# Antibody Fv design against Coil containing protein

The target is Coil containing protein from unclassified Caudoviricetes, possibly a single domain of it.

Target sequence: MTKHRHYDLIVAKAANMDLVVFIKLGDQWQVTGCHDNQVINIASHYDYFLCLHQHKEACLHWLKGGEIECLEGGTWLPFRRSHEWKKEAAVMNPTTKIRIKPKKEKRWIAYNRTTGSTYGTFDTKEVCEGYHPEHQHIEIEAEV

Starting Fv, numbered sequentially along each chain: VH: QVQLQESGAELVRPGASVKLSCKASGYTSIHADMNWVKQRPGQGLEWIGNIETDTGYTNYNQKFKDKATLTVDKSSNTAYIQLSSPTSEDSAVYYCTRSEKEYHYWGQGTTLTVSA VL: DIQLTQSPALMSASPGEKVTMTCSASSSVLLVYWYQQKPRSSPKPWIYLTSKLNSGVPARFSGSGSGTSYSLTISSMEAEDAATYYCQQESASSVTFGGGTKLELK

This is the structural model for those sequences.
């Protein structure tokens, strides 16, 4: 007995019609249109990807070559997978936390070793030193 | 470039099983469907069914499920359609087509004539 | 199964006229394909992915539509455009062709 190439994908969509369907046309991924939650229209000779609706924006960004992160054990880690869909994909799990990678810039804080107090952030080490010359000066990565 | 070479014209008696072939070359994807399409003289296009070249999975138009049998030989990249118990209504041009991603390729067609 | 209804079944146009033919689906589809067929010839892929022209198709042709309503337009009829045009859709289990629109030169 043979199965359709996209058997698992078709079954997943049939089990949850709210899933977002992406199709690869040429070298570009796109959403299958405004009716993607109403019709199962999956042909074996195309490449498809599915995600939960909550992950739509992050998933599309990633499929278009952008960077996304997944929260694992309290730490945001790069999501590095092929664009081949599997039913076990993180984007199929409602408890998974996924985000478009935020911009990060290097910033400076001043740290008082005696009290444990921190001050900042500052754009440069020189500015940090200017405000708090008596403290330890530490470079950090901060989300902007 | 994908090319599809269909077998030559056939003249058969009613009831004599017939098997048509379509050899694909120049393709770039293993994920393809080979389709068969019937066209009677002066009539439109009727999809008979298709077969996935890598898995052998088939889909049939309900109208043709008891008439046509689709197979593929992966080693020769050749798709086949077998027509059971042909009648004069089966006289038509039979096209094979290959679907790869967004591209569709057509063979030249095979004329089948079922004599009265 | 999704049925495709093409309208009109037969039409004619003079050189230079704008031509529009339609393909209506019984339920929503993602995209359609169009084929041109001349007598004694196999159908030729003409428009793919609803709106993109196959190689060698003159720029006077265009395709548009979404959901259940699709069309093929010729901005200015030329004699070589006289042919029968078919639309097509595809799903997981079936492929459907429209009944065709025969376009004649007036």
């Amino acid at each position: 007995m043979t199965k359709h190439r996209h058997y698992d994908l078709i079954v997943a969509k049939a089990a949850n019609m709210d899933l977002v369907v992406f199709i690869k046309l040429g070298d570009q991924w796109q959403v299958t249109g405004c009716h993607d939650n109403q019709v199962i229209n999956i042909a074996s000779h195309y490449d498809y990807f599915l995600c939960l609706h909550q992950h739509k924006e992050a998933c599309l960004h990633w499929l278009k070559g952008g960077e996304i992160e997944c929260l694992e054990g309290g730490t945001w880690l790069p999501f590095r997978r092929s664009h081949e869909w599997k039913k076990e994909a993180a984007v199929m799990n409602p408890t998974t936390k996924i985000r478009i990678k935020p911009k990060k810039e290097k910033r400076w804080i001043a740290y008082n070793r005696t009290t444990g107090s921190t001050y900042g952030t500052f754009d440069t080490k020189e500015v940090c030193e200017g405000y708090h010359p008596e403290h330890q000066h530490i470079e950090i990565e901060a989300e902007v | 470039q994908v090319q599809l070479q269909e077998s030559g014209a056939e003249l058969v008696r009613p009831g004599a099983s017939v098997k048509l072939s379509c050899k694909a070359s120049g393709y770039t994807s293993i994920h393809a469907d080979m389709n068969w399409v019937k066209q009677r003289p002066g009539q439109g296009l009727e999809w008979i069914g298709n077969i996935e070249t890598d898995t052998g999975y088939t889909n049939y138009n309900q109208k043709f499920k008891d008439k046509a049998t689709l197979t593929v030989d992966k080693s020769s990249n050749t798709a086949y359609i077998q027509l059971s118990s042909p009648t004069s209504e089966d006289s038509a041009v039979y096209y094979c087509t290959r679907s790869e991603k967004e591209y569709h390729y057509w063979g030249q067609g095979t004329t089948l004539t079922v004599s009265a | 199964d999704i049925q495709l209804t093409q309208s009109p079944a037969l039409m004619s146009a003079s050189p230079g006229e704008k031509v529009t033919m339609t393909c209506s689906a019984s339920s929503s589809v993602l995209l359609v394909y169009w084929y041109q067929q001349k007598p004694r010839s196999s159908p030729k892929p003409w428009i793919y992915l609803t709106s993109k022209l196959n190689s060698g198709v003159p720029a006077r042709f265009s395709g548009s539509g979404s959901g259940t309503s699709y069309s093929l337009t010729i901005s200015s009829m030329e004699a070589e455009d006289a042919a029968t045009y078919y639309c097509q859709q595809e799903s997981a289990s079936s492929v459907t062709f429209g009944g065709g629109t025969k376009l004649e030169l007036k």

All structures and outcomes here are computed predictions, untested by experiment.

## Light-chain p.Ser28Tyr/p.Ala92Arg

This variant is predicted to strengthen binding and becomes the parent sequence. In CDR-L1, Tyr28 rests against target His35 as serine did, but offers a broader surface. In CDR-L3, Ala92 touched target Ile42 and shared a backbone hydrogen bond with it, whereas Arg92 bonds through its backbone to target Asn41. Either mutation could supply the gain.

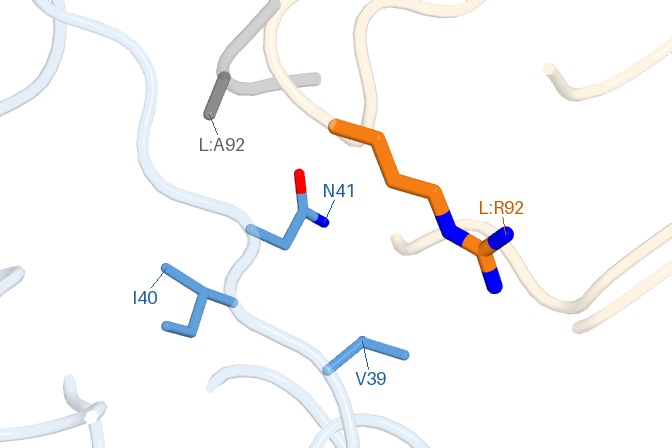
Light-chain p.Ala92Arg near target Val39, Ile40 and Asn41, with the old side chain gray, the new one orange and target residues blue. Each close-up shows one of several predicted models, with close polar atoms joined by dashes; only those that persist from model to model count as bonds in the text.

## Heavy-chain p.Tyr57Glu and light-chain p.Tyr33Ala

A much weaker binder is expected, so the parent sequence stays. Heavy-chain Tyr57 in CDR-H2 lay against target Lys3 and His4, while light-chain Tyr33 in CDR-L1 hydrogen-bonded to target Tyr46. The variant cannot be placed reliably, leaving its contacts unknown, but losing two aromatic rings plausibly removes too much support.

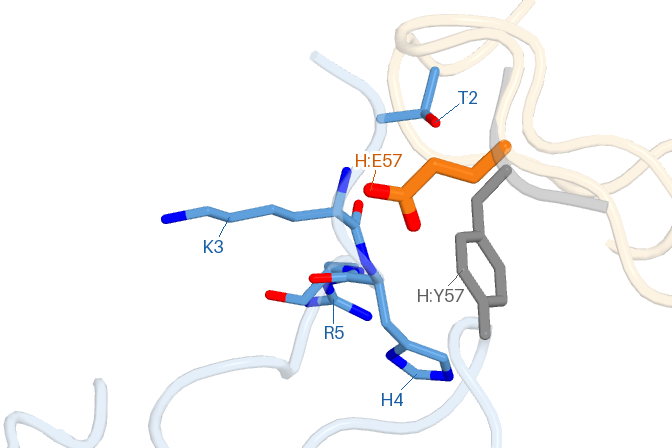
Heavy-chain p.Tyr57Glu beside target Lys3, His4 and Arg5.

## Light-chain p.Tyr33Phe/p.Ser91Lys

The pair is predicted to be harmless but no improvement, and is not kept. Lacking a hydroxyl, Phe33 only grazes target Tyr46. Lys91 in CDR-L3 leans on target Asn41, to which serine hydrogen-bonded. New light-chain contacts with target Ile40, Ala43 and Ser44 may offset these lost bonds and a lost contact with target Thr32.

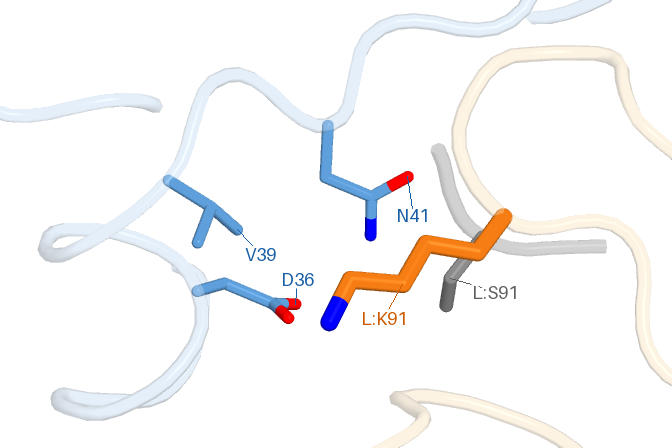
Light-chain p.Ser91Lys near target Asp36, Val39 and Asn41.

## Heavy-chain p.Ser99Arg and light-chain p.Leu31Lys

These mutations are predicted to be very harmful and are discarded. Heavy-chain Ser99 in CDR-H3 sat against target His45, and light-chain Leu31 in CDR-L1 against target Leu25. No dependable binding geometry emerges. Arginine may crowd the histidine, and lysine may bring an unwelcome charge to a hydrophobic patch.

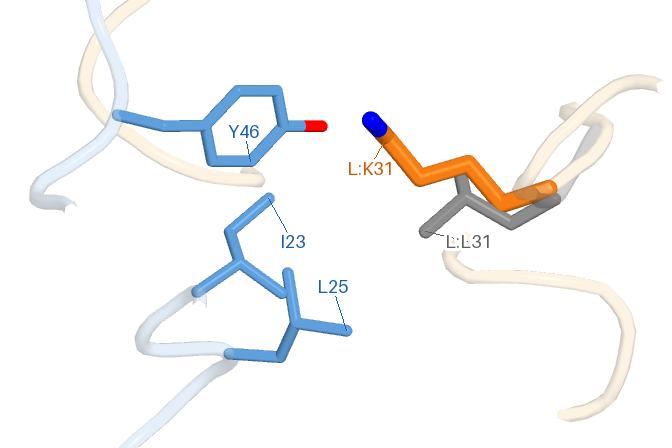
Light-chain p.Leu31Lys with target Ile23, Leu25 and Tyr46.

## Heavy-chain p.Ala32Thr/p.Ser99Gly

Binding is predicted to weaken sharply, and the parent sequence is unchanged. Ala32 in CDR-H1 only brushed target His45, while Ser99 pressed against it. The variant's placement is uncertain. Glycine may remove that support or loosen CDR-H3, although the branched threonine could also be responsible.

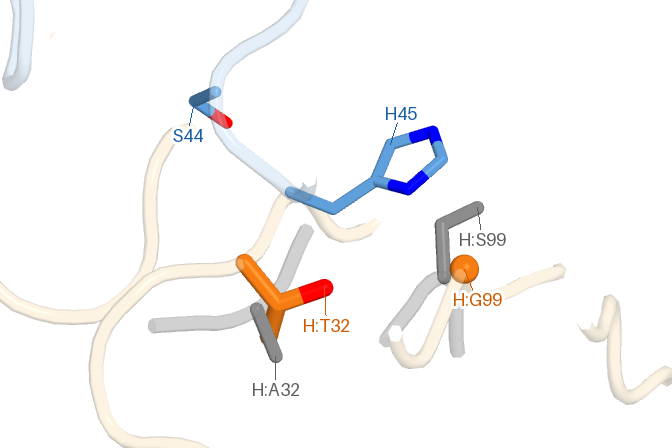
Heavy-chain p.Ala32Thr/p.Ser99Gly near target Ser44 and His45.

## Heavy-chain p.Glu52Met and light-chain p.Tyr28Ser

This variant is expected to be a weaker binder and is set aside. Heavy-chain Glu52 in CDR-H2 hydrogen-bonded to target Ser44 and the backbone of target Arg5. Methionine touches target His4 and Ser44, but its largely nonpolar side chain replaces neither bond. Light-chain Ser28 also loses hold of target His35, so both mutations may contribute.

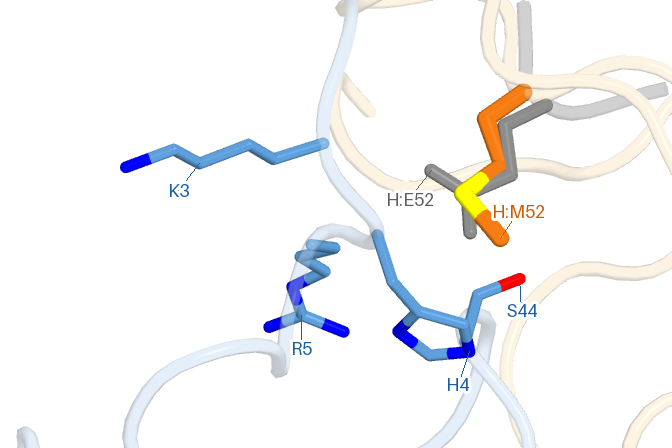
Heavy-chain p.Glu52Met among target Lys3, His4, Arg5 and Ser44.

## Heavy-chain p.His31Tyr/p.Tyr57Glu

The prediction is for far weaker binding, and neither mutation is retained. His31 in CDR-H1 lay against target Arg5 and hydrogen-bonded to it, while Tyr57 covered target Lys3 and His4. The complex cannot be modelled with confidence. Both variants containing Glu57 fare badly, suggesting that the ring matters more than a negative charge near target Lys3, though neither isolates it.

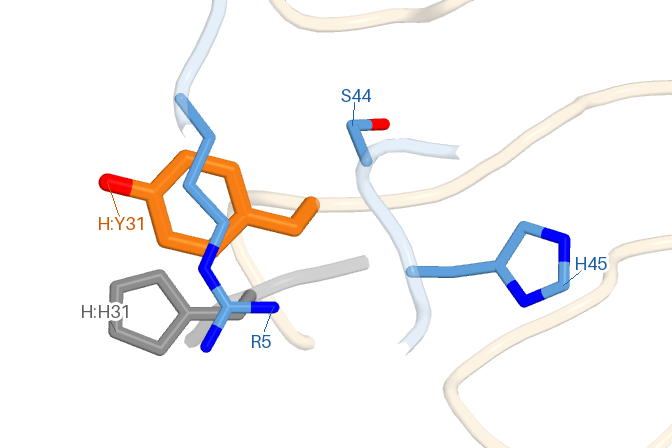
Heavy-chain p.His31Tyr with target Arg5, Ser44 and His45.

## Light-chain p.Tyr28Ser/p.Leu30Asp

Predicted to weaken binding, this pair is dropped. Ser28 again has no lasting contact. In CDR-L1, Leu30 nestled against target Ile23 and Thr32, whereas Asp30 hydrogen-bonds to target Asn41 and the backbone of target Gly33 and Cys34. Heavy-chain Lys101 gains a salt bridge to target Asp47, while light-chain Arg92 loses its bond to target Asn41. The new polar contacts apparently cannot repay the losses, perhaps because burying aspartate is costly.

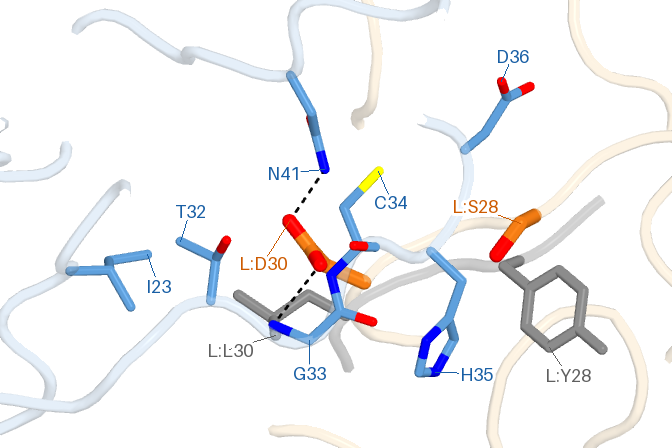
Light-chain p.Tyr28Ser/p.Leu30Asp near target Ile23, Thr32, Gly33, Cys34, His35 and Asn41.

## Heavy-chain p.Glu102Val and light-chain p.Arg92Leu

Predicted binding is essentially unchanged, so the parent sequence stands. In CDR-H3, heavy-chain Val102 trades glutamate's hydrogen bond to the target Gly26 backbone for contact with target Leu25 and Tyr46. Light-chain Leu92 gives up the bond to target Asn41, settles against target His4, Ile10 and Ile40, and pairs with the target backbone at Ile40 and Ile42. Polar losses and hydrophobic gains may roughly cancel.

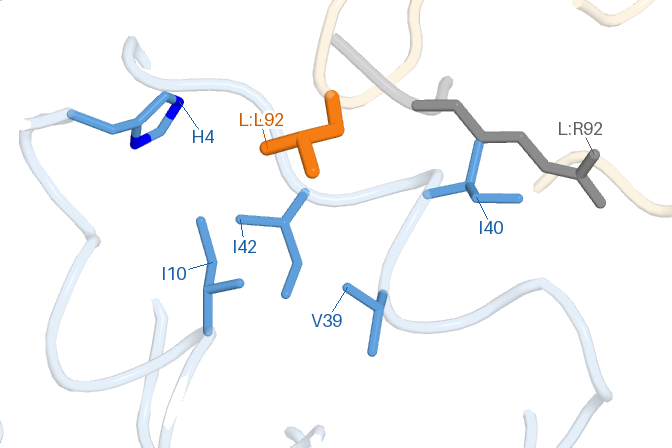
Light-chain p.Arg92Leu among target His4, Ile10, Ile40 and Ile42.

## Heavy-chain p.Asp33Leu/p.Lys101His

Together these are predicted to be helpful, giving a new parent sequence. In CDR-H1, Asp33 hydrogen-bonded to target Ser44 and touched target His45; Leu33 lies against both without the bond. In CDR-H3, His101 keeps lysine's backbone pairing with target His45 and adds a hydrogen bond to target Asp47. The light chain also gains contacts with target Ile40, Asn41 and His45. The benefit could come from the new bond or from shedding a partly buried charge.

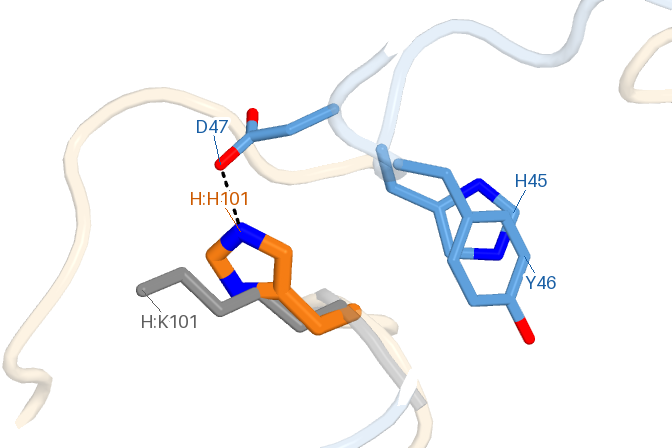
Heavy-chain p.Lys101His beside target His45, Tyr46 and Asp47.

## Heavy-chain p.Ser99Tyr and light-chain p.Ser93Lys

This combination is expected to bind far more weakly and is rejected. Heavy-chain Ser99 adjoined target His45. Light-chain Ser93 in CDR-L3 touched target Ala43 and hydrogen-bonded to the backbone and side chain of target Ser44. No credible arrangement is found for the variant. Larger residues may not fit here, although glycine's poor showing at heavy-chain 99 suggests that smallness alone is not enough.

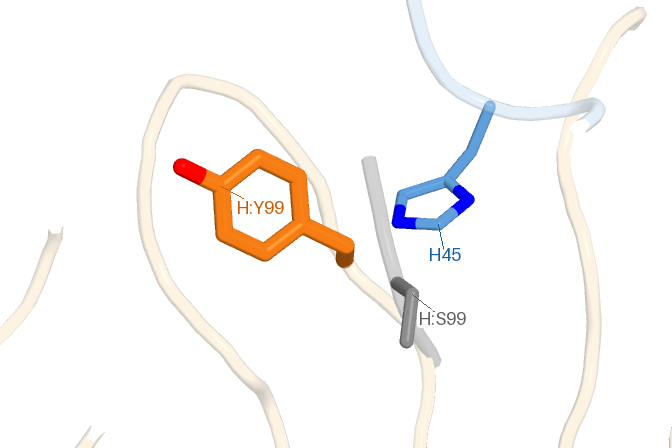
Heavy-chain p.Ser99Tyr next to target His45.

## Heavy-chain p.Thr55Asn and light-chain p.Tyr33Phe

A stronger binder is expected, and both mutations enter the parent sequence. Heavy-chain Thr55 in CDR-H2 merely skimmed the target's N-terminus. Asparagine, with its longer reach, meets target Thr2 and hydrogen-bonds to the backbone of target Lys3. Light-chain Phe33 again forfeits the bond to target Tyr46, which therefore seems dispensable. Asn55 is the likelier source of the gain, but is not tested alone.

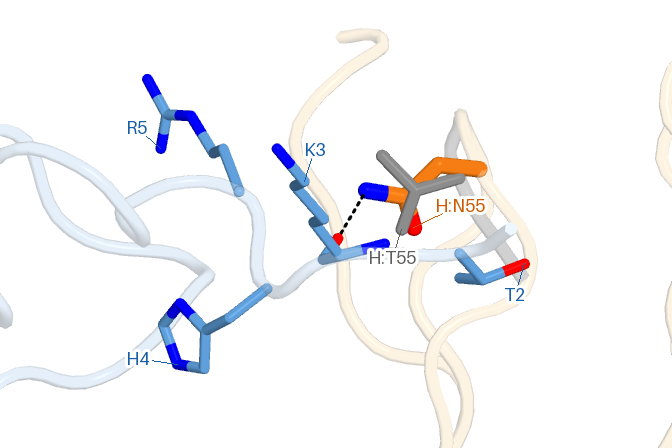
Heavy-chain p.Thr55Asn alongside target Thr2, Lys3 and His4.

## Heavy-chain p.Leu33Ser and light-chain p.Leu31Phe

This variant is predicted to strengthen binding and becomes the parent sequence. Heavy-chain Ser33 gives up leucine's packing but restores a hydrogen bond to target Ser44, without aspartate's charge. Light-chain Leu31 reached only target Leu25, whereas phenylalanine spans target Ile23, Leu25 and Tyr46, probably filling this hydrophobic patch better. Heavy-chain Glu102 and CDR-L1 gain further contacts while CDR-L3 loses some, so the credit cannot be divided.

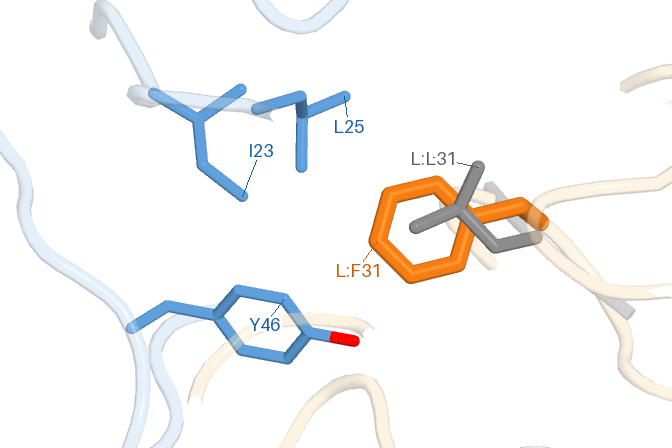
Light-chain p.Leu31Phe with target Ile23, Leu25 and Tyr46.

## Light-chain p.Tyr28Gln/p.Glu90Leu

These mutations are predicted to be severely harmful and are not carried forward. Tyr28 rested on target His35 and bonded through its backbone to target Asn41. Glu90 in CDR-L3 lay against target His45 and Tyr46, hydrogen-bonding to both. The variant's orientation on the target is unresolved. Leucine's side chain cannot make those bonds, a plausible cause, though losing the ring at 28 may add to it.

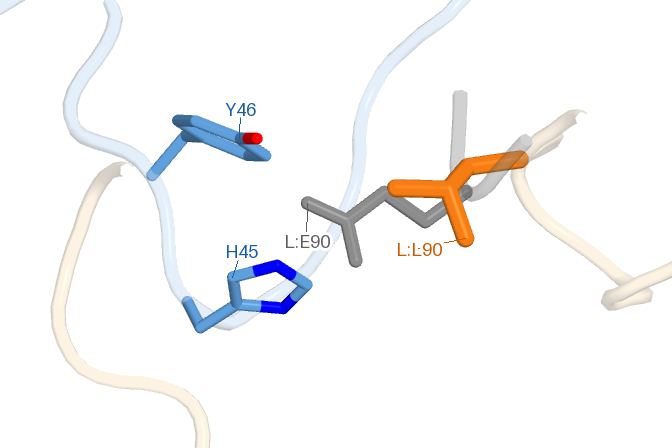
Light-chain p.Glu90Leu near target His45 and Tyr46.

## The resulting design

The best design carries heavy-chain p.Asp33Ser/p.Thr55Asn/p.Lys101His and light-chain p.Ser28Tyr/p.Leu31Phe/p.Tyr33Phe/p.Ala92Arg. Its interface is confidently modelled, and it is expected to be a much stronger binder than the starting Fv.

Final sequence: VH: QVQLQESGAELVRPGASVKLSCKASGYTSIHASMNWVKQRPGQGLEWIGNIETDNGYTNYNQKFKDKATLTVDKSSNTAYIQLSSPTSEDSAVYYCTRSEHEYHYWGQGTTLTVSA VL: DIQLTQSPALMSASPGEKVTMTCSASSYVLFVFWYQQKPRSSPKPWIYLTSKLNSGVPARFSGSGSGTSYSLTISSMEAEDAATYYCQQESRSSVTFGGGTKLELK

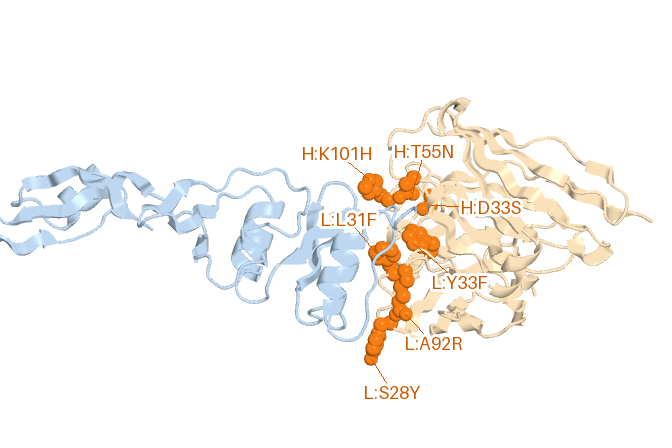
The whole final complex, with the target pale blue, the binder pale orange and side chains that differ from the start as orange spheres.

## What the target wants from a binder

Because the mutations come in pairs, preferences at single positions are inferences. Around target Ser44, His45 and Tyr46, the predictions favor precise polar partners: light-chain Glu90 and Ser93, and heavy-chain Ser33, Glu52, Ser99 and His101. At the target's N-terminus, they favor a ring at heavy-chain 57 against Lys3 and His4, with heavy-chain His31 and Asn55 supplying hydrogen bonds.

The target strand bearing Ile23 and Leu25 appears to want hydrophobic cover, particularly light-chain Phe31, and target His35 suits light-chain Tyr28. Light-chain 33 and 92 and heavy-chain 102 look more tolerant.

The predictions argue against charges at light-chain 30 and 31, nonpolar replacements for heavy-chain Glu52 or light-chain Glu90, and removing the rings at heavy-chain 57 or light-chain 28. They also favor leaving heavy-chain Ser99 and light-chain Ser93 as they are.